# Nanobody Variants Against an Acinetobacter Alpha/Beta Hydrolase

The target was an alpha/beta hydrolase from an unclassified Acinetobacter.

Target sequence: MPWIQKNAPAKVDSKKTVLLGSSLGGLSSAYLALENPNQISHVVPLSGSFWWQNAPTDLPNGMSKIIRDKTSQPKQHWFITANSYESSRNNNELSILETSPIVAADLKSKGHDVHYQSYIGGHSYAVWQVALQDALKHFFVHK

Starting nanobody, numbered sequentially along the chain: QVQLQESGGGLVQPGGSLRLSCAASGTITDDYHFGWYRQAPGKERELVASIGRSDFEYYAESVEGRFTISRDNVKNTLYLQMNSLKPEDTAMYYCRDISRRSWGQGTQVTVSS

Backbone model:
């Protein structure tokens, strides 16, 4: 069983709700967080499958369209990661390594608090365990 | 469709520097995501650096601290400053408008004694 499955919502205190997931769960976490901005305050997409291709011809991926179309959103806190060996496109136009910084840039342009972190490694829960610990330290331990 | 043309490649010794330029036929703005890719023989094109909305910069681990991406909206030009070049940086370098799916034709960078 993977250390981090798809979505693992966690509540840190009464005013903060963290939504997190890896791969397809990272994509779903991002989507759900943008659809529920008053309930989800912190988001951790780990190697998110942002290569999803339902995009207009002037946008690189479908998540870019979703972010663009959100015009008045409460600020959320994002920790977005991708791993150095996740450069495979697998019949998609863009890889995880390509799309993750794009999503970070799009979110930052909408006024979100965004941290992007790359790691050396592949598509594996061992790296995601380290990344999740770093995300929680970044959000909640002495800034 | 934005057309892109790279220049500034060449032969350089290890430890040297090059500055690549990418001239665009249209506006290079902070509304779109642009990148520099490279392709070594027998490998797929890999993203080296990108610059997106809000001037958000990304760098591949292998070049972080050595390469700098930038853009000049007045000159409609994207740049890649490459410092401390290594033989493994030898590749064809491509400019890309990632948002609008346009590629440049490439410029060769060769790092060799």
């Amino acid at each position: 069983m993977p250390w981090i499955q798809k979505n693992a919502p966690a509540k840190v205190d009464s005013k903060k709700t963290v939504l997190l997931g890896s791969s397809l769960g990272g994509l779903s976490s991002a989507y759900l967080a943008l659809e529920n901005p008053n309930q989800i305050s912190h988001v951790v997409p780990l190697s998110g499958s942002f290569w999803w291709q339902n995009a207009p011809t002037d946008l690189p991926n479908g998540m870019s369209k979703i972010i663009r179309d959100k015009t008045s959103q409460p600020k959320q806190h994002w920790f977005i990661t991708a791993n150095s060996y996740e450069s495979s496109r697998n019949n998609n136009e863009l890889s995880i390594l390509e799309t993750s910084p794009i999503v970070a840039a799009d979110l930052k342009s909408k006024g979100h608090d965004v941290h992007y972190q790359s790691y050396i490694g592949g598509h594996s829960y061992a790296v995601w365990q380290v990344a999740l610990q770093d995300a929680l330290k970044h959000f909640f331990v002495h800034k | 469709q934005v057309q892109l043309q790279e220049s500034g490649g060449g032969l350089v010794q290890p430890g040297g520097s090059l500055r690549l330029s990418c001239a665009a036929s249209g506006t290079i703005t902070d509304d779109y995501h642009f990148g520099w890719y490279r392709q070594a023989p027998g490998k797929e094109r890999e993203l080296v650096a990108s610059i997106g909305r809000s001037d958000f910069e990304y760098y591949a681990e292998s070049v972080e601290g050595r390469f700098t991406i930038s853009r000049d909206n007045v000159k409609n030009t994207l740049y890649l400053q490459m410092n401390s070049l290594k033989p493994e940086d030898t590749a064809m370098y491509y400019c890309r408008d990632i948002s609008r799916r346009s590629w440049g034709q490439g410029t060769q960078v060769t790092v060799s004694s």

All structures and effects on binding described here were computed, and none was measured in the laboratory.

## CDR2 and CDR3

The first candidate, p.Phe56Tyr/p.Arg100Asn, was predicted to be strongly unfavorable for binding. In CDR2, Phe56 had rested against target Pro101, Ala104, Ala105, Lys108 and Tyr116, while Arg100 in CDR3 had touched target Asp58. The candidate could not be placed reliably on the target. A hydroxyl added to a largely nonpolar patch and a charge lost beside an aspartate were both possible causes.

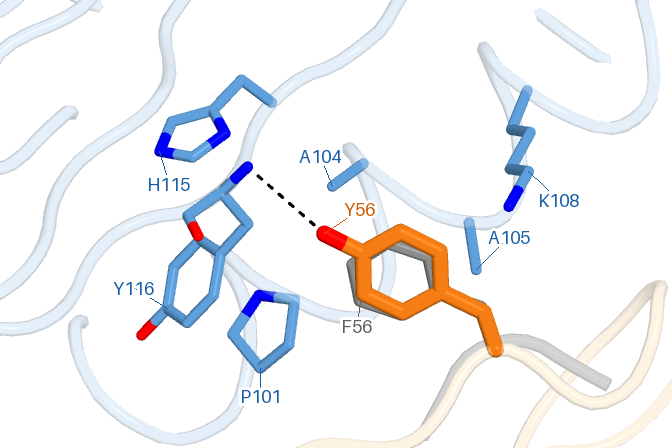
The p.Phe56Tyr replacement near target Pro101, Ala105 and Tyr116, with the old side chain gray, the new one orange and target residues blue. The close-ups each come from a single predicted structure, whose polar contacts are dashed; a bond that most other predictions lack is treated as absent in the text.

The predicted affinity conferred by p.Arg100Leu/p.Arg101His fell far below that of the running best, and no dependable pose emerged. Binder Arg101 had formed a salt bridge with target Glu93 and hydrogen bonds to the backbone of target Pro56, Thr57 and Leu59. Histidine, shorter and mostly neutral, was unlikely to reproduce these, and leucine removed the neighboring charge too.

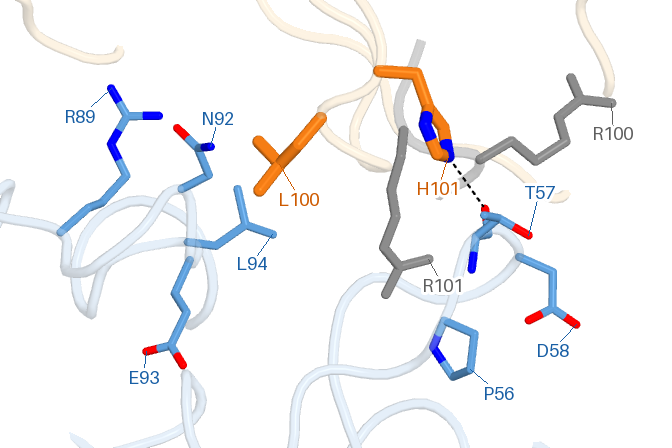
The p.Arg100Leu/p.Arg101His replacements near target Thr57, Asp58 and Glu93.

The p.Arg53Gln/p.Ile98Leu change seemed to hurt predicted binding. In CDR2, Gln53 exchanged the arginine's salt bridge with target Asp106 for hydrogen bonds to target Asp106 and Ser109, and met target Arg68. In CDR3, Leu98 kept the isoleucine's contact with target Ile102 but lost target Leu94. Binder Asp31 and His33 gained hydrogen bonds to that same Arg68, yet the added polar contacts apparently did not compensate.

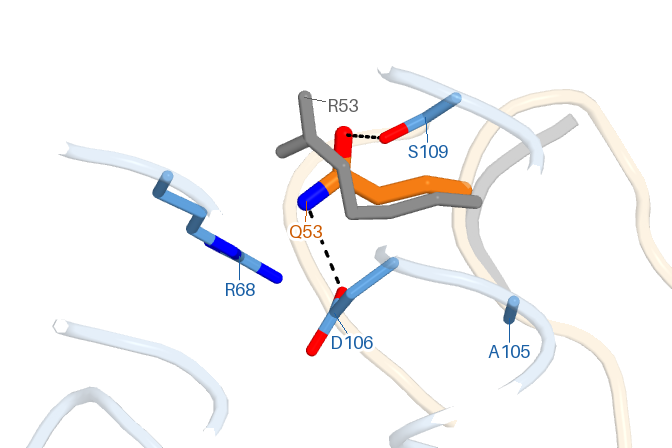
The p.Arg53Gln replacement near target Arg68, Asp106 and Ser109.

For p.Tyr58Met/p.Ser99Tyr, the computed effect was roughly neutral. Met58 in CDR2 retained target Pro101 and Tyr116 but gave up target Leu97. Binder Ser99 had made a main-chain hydrogen bond to target Leu59, whereas Tyr99 lay against target Pro60 and hydrogen-bonded to target Arg68. Binder Arg53 lost its salt bridge, and Arg100 its contact with target Asp58. Gains and losses may have canceled, and the starting design remained the running best.

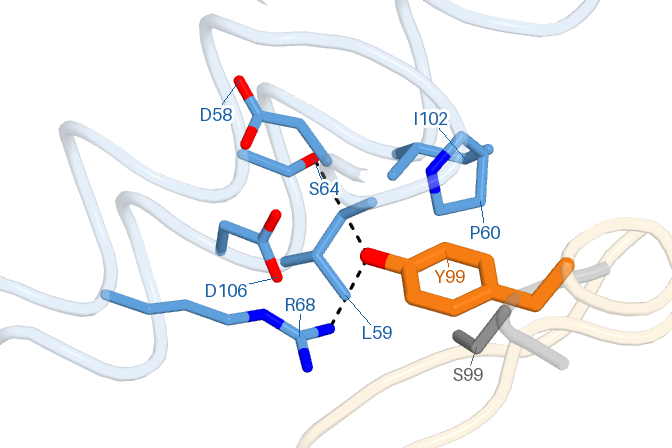
The p.Ser99Tyr replacement near target Leu59, Pro60 and Arg68.

## CDR3 and the neighboring loops

The modelled affinity of p.His33Pro/p.Ser99Thr/p.Arg101Tyr trailed that of the running best by a wide margin, with no trustworthy complex. His33 in CDR1 had contacted target Ile102, and proline may have distorted the backbone there. Threonine added only a methyl group to Ser99, but tyrosine could not supply Arg101's charge to target Glu93.

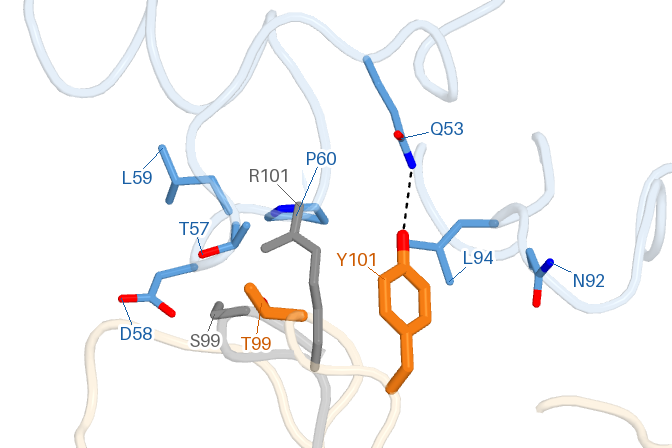
The p.Ser99Thr/p.Arg101Tyr replacements near target Thr57, Leu59 and Asn92.

The p.His33Ile/p.Tyr58Gly/p.Arg101Leu change appeared very damaging in the prediction, and the binder's position became uncertain. Glycine removed the side chain that had covered target Leu97, Pro101 and Tyr116, and isoleucine altered the shape facing target Ile102. Leucine offered none of Arg101's side-chain hydrogen bonds. Any of these could have contributed.

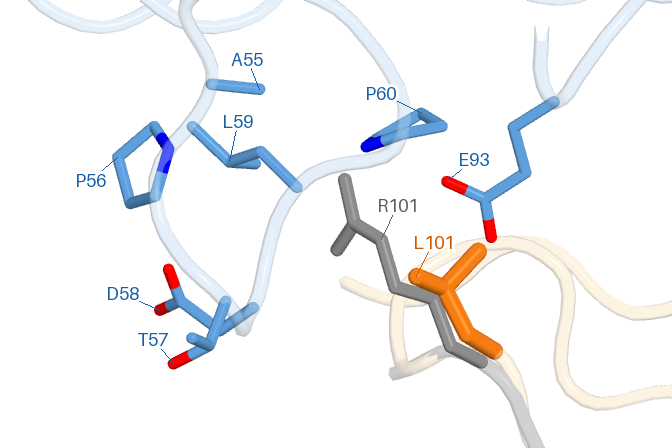
The p.Arg101Leu replacement, superimposed on the earlier design's pose, near target Pro56, Thr57 and Glu93.

Candidate p.Ser99Thr/p.Arg101Ala was also predicted to be highly unfavorable and had no settled pose. Threonine could in principle preserve Ser99's main-chain bond to target Leu59, whereas alanine removed the guanidinium group that had reached the target backbone and Glu93. The loss of Arg101 was therefore the likelier cause.

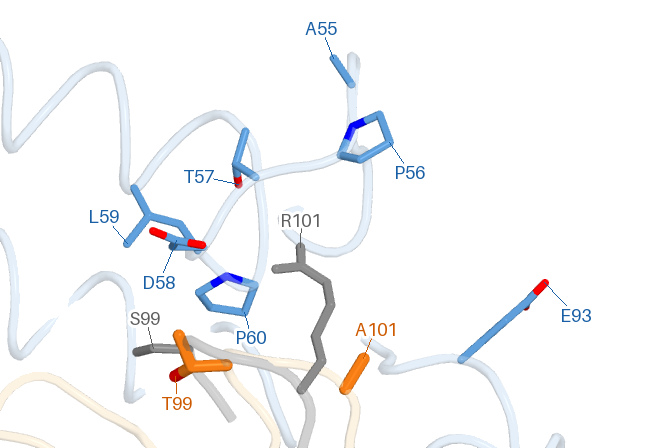
The p.Ser99Thr/p.Arg101Ala replacements near target Thr57, Leu59 and Glu93.

With p.Ser54Asn/p.Arg100Pro, expected affinity dropped far below that of the running best, and no credible placement was found. Ser54 in CDR2 had only grazed target Lys108 and Ser109, and asparagine added bulk there. Proline removed the charge beside target Asp58 and may have constrained CDR3 immediately before Arg101.

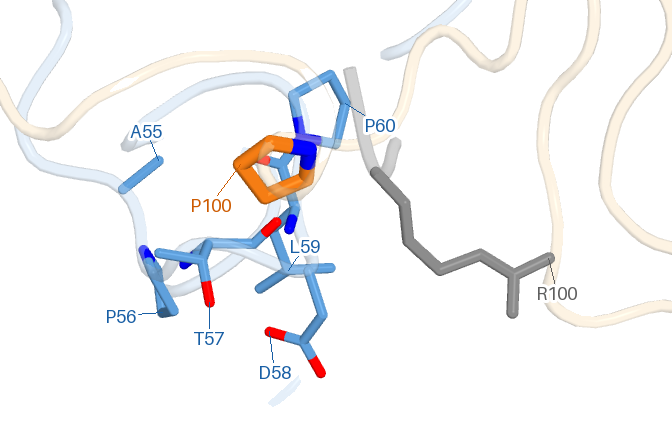
The p.Arg100Pro replacement, overlaid on the earlier design's pose, near target Thr57, Asp58 and Leu59.

The p.Arg96Val/p.Arg101Ser change seemed to hurt predicted binding severely, leaving the pose unresolved. Arg96, at the base of CDR3, had paired with Glu98 on a target helix, just as Arg101 had paired with target Glu93. Two short, neutral side chains could restore neither salt bridge.

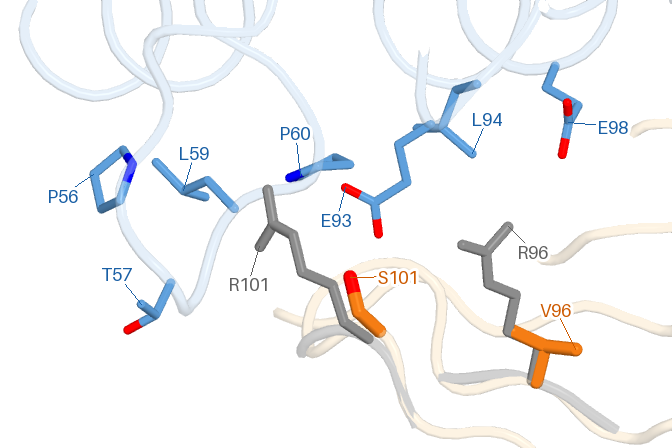
The p.Arg96Val/p.Arg101Ser replacements, laid onto the earlier design's pose, near target Glu93, Leu94 and Glu98.

For p.Arg96Phe/p.Arg101Tyr, the computed effect was likewise strongly unfavorable, again without a reliable complex. Aromatic rings supplied bulk but no charge for target Glu98 and Glu93. Together with the preceding candidate, this suggested that size alone could not substitute for the arginines.

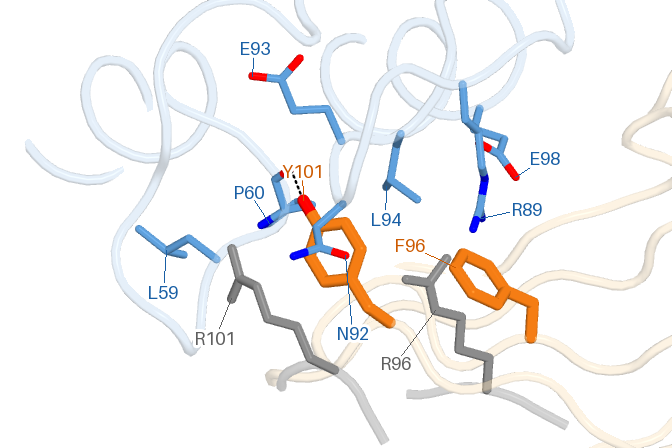
The p.Arg96Phe/p.Arg101Tyr replacements near target Glu93, Leu94 and Glu98.

## CDR1 and CDR2 along the target helix

The predicted affinity of p.Phe56Leu/p.Tyr58Phe lay far behind that of the running best, and the binder could not be positioned with confidence. Both original rings had lain against target Pro101 and Tyr116. Since methionine had been tolerated at binder position 58, the tyrosine hydroxyl seemed dispensable, which cast more suspicion on the loss of the flat ring at position 56.

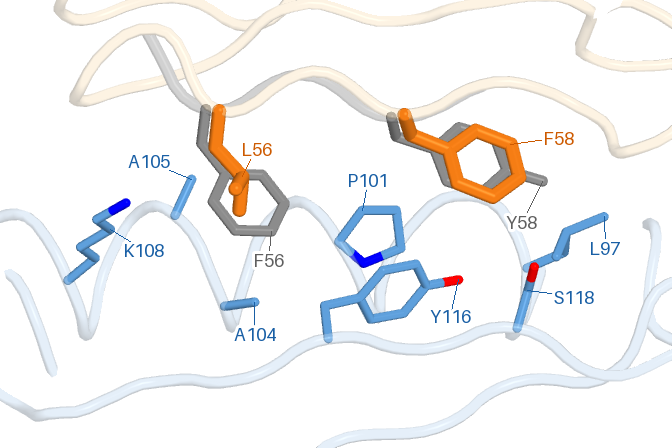
The p.Phe56Leu/p.Tyr58Phe replacements near target Leu97, Pro101 and Tyr116.

The p.Thr29Ser/p.Phe34Met/p.Tyr58Ala change seemed to help predicted binding, and all three replacements entered the running best. Neither CDR1 position had a stable target contact before or after. Ala58 kept target Pro101 and Tyr116 while releasing Leu97, and binder Phe56 now reached target Val114. The smaller residue may have let CDR2 settle differently, although its contribution was not isolated. The gain came even though binder Arg53 left its salt bridge for the like-charged target Arg68, and binder Ser99 and Arg101 lost their bonds to target Leu59.

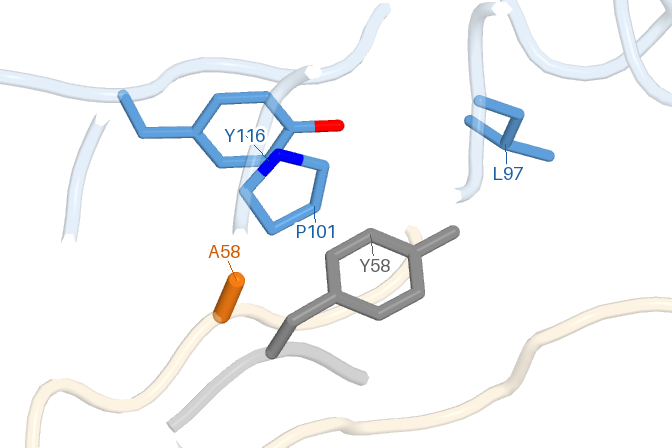
The p.Tyr58Ala replacement near target Leu97, Pro101 and Tyr116.

Candidate p.His33Met/p.Arg100Lys was predicted to be unfavorable. Met33 kept the histidine's contact with target Ile102 and added Pro101. Lys100 preserved the positive charge but lost the arginine's already marginal contact with target Asp58. These small differences did not clearly explain the decline.

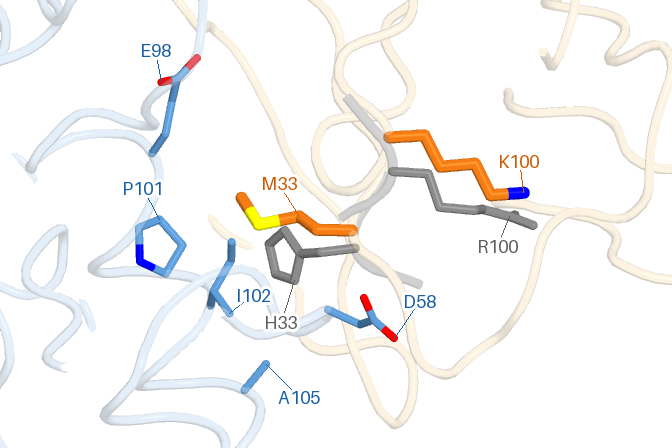
The p.His33Met/p.Arg100Lys replacements near target Asp58, Pro101 and Ile102.

The modelled affinity conferred by p.Ser54Ala/p.Glu57Lys exceeded that of the running best, and both replacements were carried forward. Binder Ser54 had merely brushed target Ser109, whereas Ala54 sat against target Lys108 and Ser109. A methyl group plausibly suited this end of the helix. Binder position 57 made no lasting target contact with either charge, so any contribution was presumably indirect.

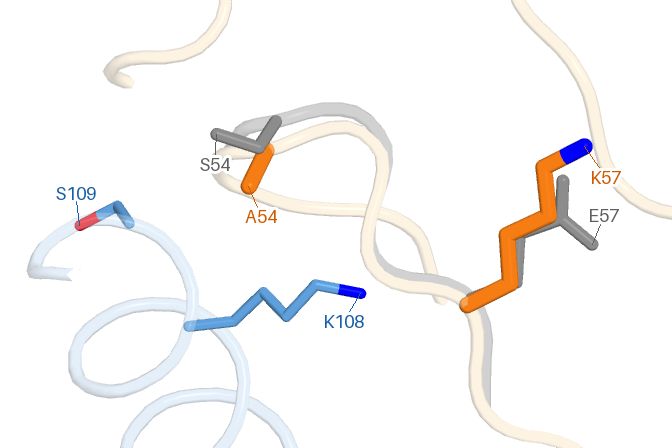
The p.Ser54Ala/p.Glu57Lys replacements, shown with target Lys108 and Ser109.

## The center and margins of the site

The p.Arg53Ile/p.Phe56Ala/p.Arg101Asp change appeared to hurt greatly in the prediction, and no convincing pose remained. Binder Arg53 had lain against target Arg68 and Ser109, and Phe56 had spanned the helix and the strand carrying target Val114 and Tyr116. Binder Arg101 by then touched target Leu94 and bonded to the backbone of target Asn92. Alanine removed the spanning ring and aspartate reversed the charge near an acidic region, either of which might have sufficed.

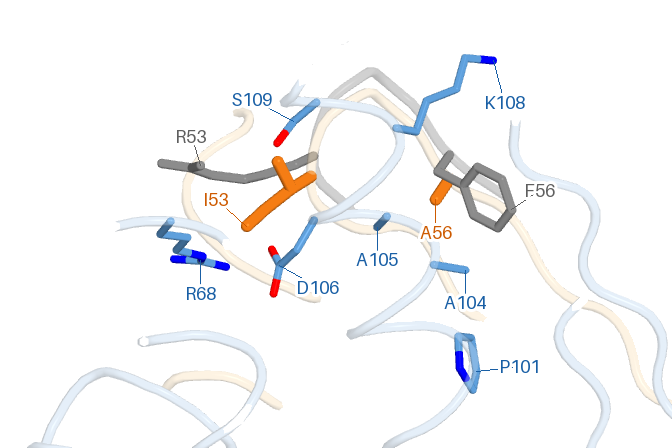
The p.Arg53Ile/p.Phe56Ala replacements, superimposed on the earlier design's pose, near target Arg68, Ala105 and Ser109.

For p.Lys57Pro/p.Ser99Thr, the predicted effect was favorable, and the candidate became the running best. Like the lysine, Pro57 had no persistent target contact. Binder Ser99 had skimmed target Thr57 and Pro60, and Thr99 only skimmed target Asp58. Framework Glu64 gained a hydrogen bond to target Gln117. Proline may have stiffened CDR2, but the contacts left the cause open. Threonine was evidently acceptable here, which pointed to its partner replacements in the earlier declines.

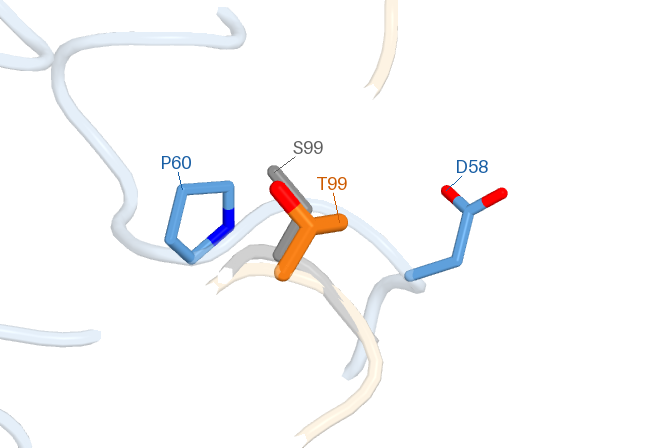
The p.Ser99Thr replacement near target Asp58 and Pro60.

The expected affinity of p.His33Phe/p.Ala58Val fell well short of that of the running best, a large decline. Phe33 added target Ala105 to the histidine's contact with Ile102, and Val58 touched target Pro101 and Tyr116 as alanine had. Binder Arg53 regained its salt bridge with target Asp106. However, binder Phe56 lost target Val114, and binder Tyr59 and Glu61 lost their backbone hydrogen bonds to target Ser118. The added bulk may have levered the binder away from the strand.

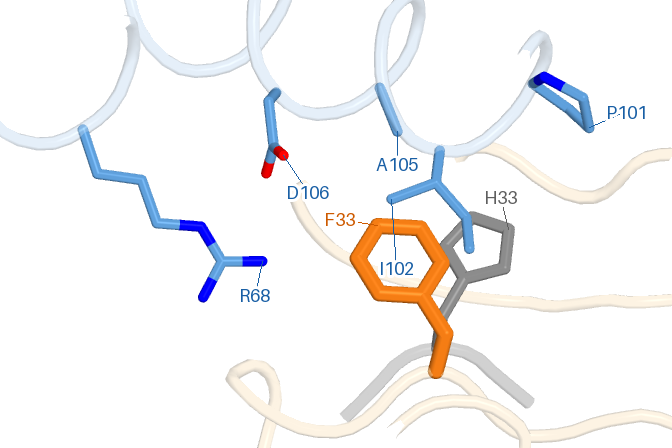
The p.His33Phe replacement near target Pro101, Ile102 and Ala105.

## The interface as a whole

The best design overall was the one obtained with p.Lys57Pro/p.Ser99Thr. It differed from the start by p.Thr29Ser/p.Phe34Met/p.Ser54Ala/p.Glu57Pro/p.Tyr58Ala/p.Ser99Thr, was predicted to bind far better, and had a confidently modelled interface.

Final sequence: QVQLQESGGGLVQPGGSLRLSCAASGTISDDYHMGWYRQAPGKERELVASIGRADFPAYAESVEGRFTISRDNVKNTLYLQMNSLKPEDTAMYYCRDITRRSWGQGTQVTVSS

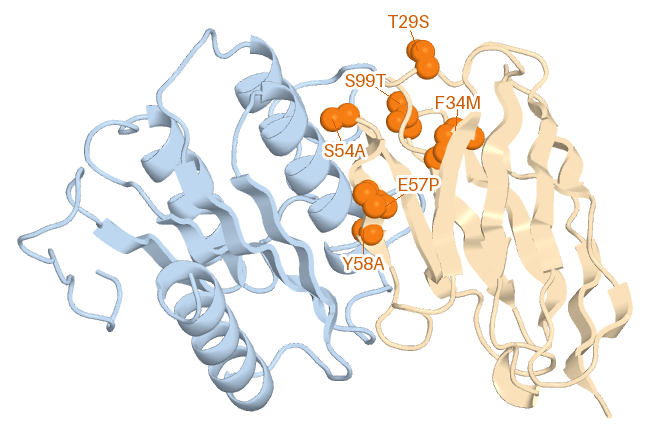
The whole final complex, with the target pale blue, the binder pale orange and side chains that differ from the start as orange spheres.

The predictions favored a binder that covered both the target helix around Pro101 and the adjacent strand. On the binder, this meant phenylalanine at 56 to span them, with alanine at 54 and 58 on either side. Binder Tyr59, Glu61 and Glu64 supplied hydrogen bonds to target Ser118 and Gln117. Target Glu98 was met by the charge of binder Arg96, a hydrogen bond from Tyr37 and packing from Leu47. Binder His33 covered target Ile102, while binder Ile98 and Arg101 met target Leu94, the arginine also bonding to the backbone of target Asn92.

Every candidate that replaced binder His33, Arg53, Phe56, Arg96, Ile98, Arg100 or Arg101 fared worse, although none of these replacements was tested alone. The predictions thus argued against removing the CDR3 arginines, altering the Phe56 ring, or adding bulk at 33 and 58 together. Binder positions 57 and 99 were more permissive. Neither extra contacts nor the salt bridge to target Asp106 ensured better predicted binding, and the favored design combined a close fit along the helix and strand with an arginine-rich CDR3.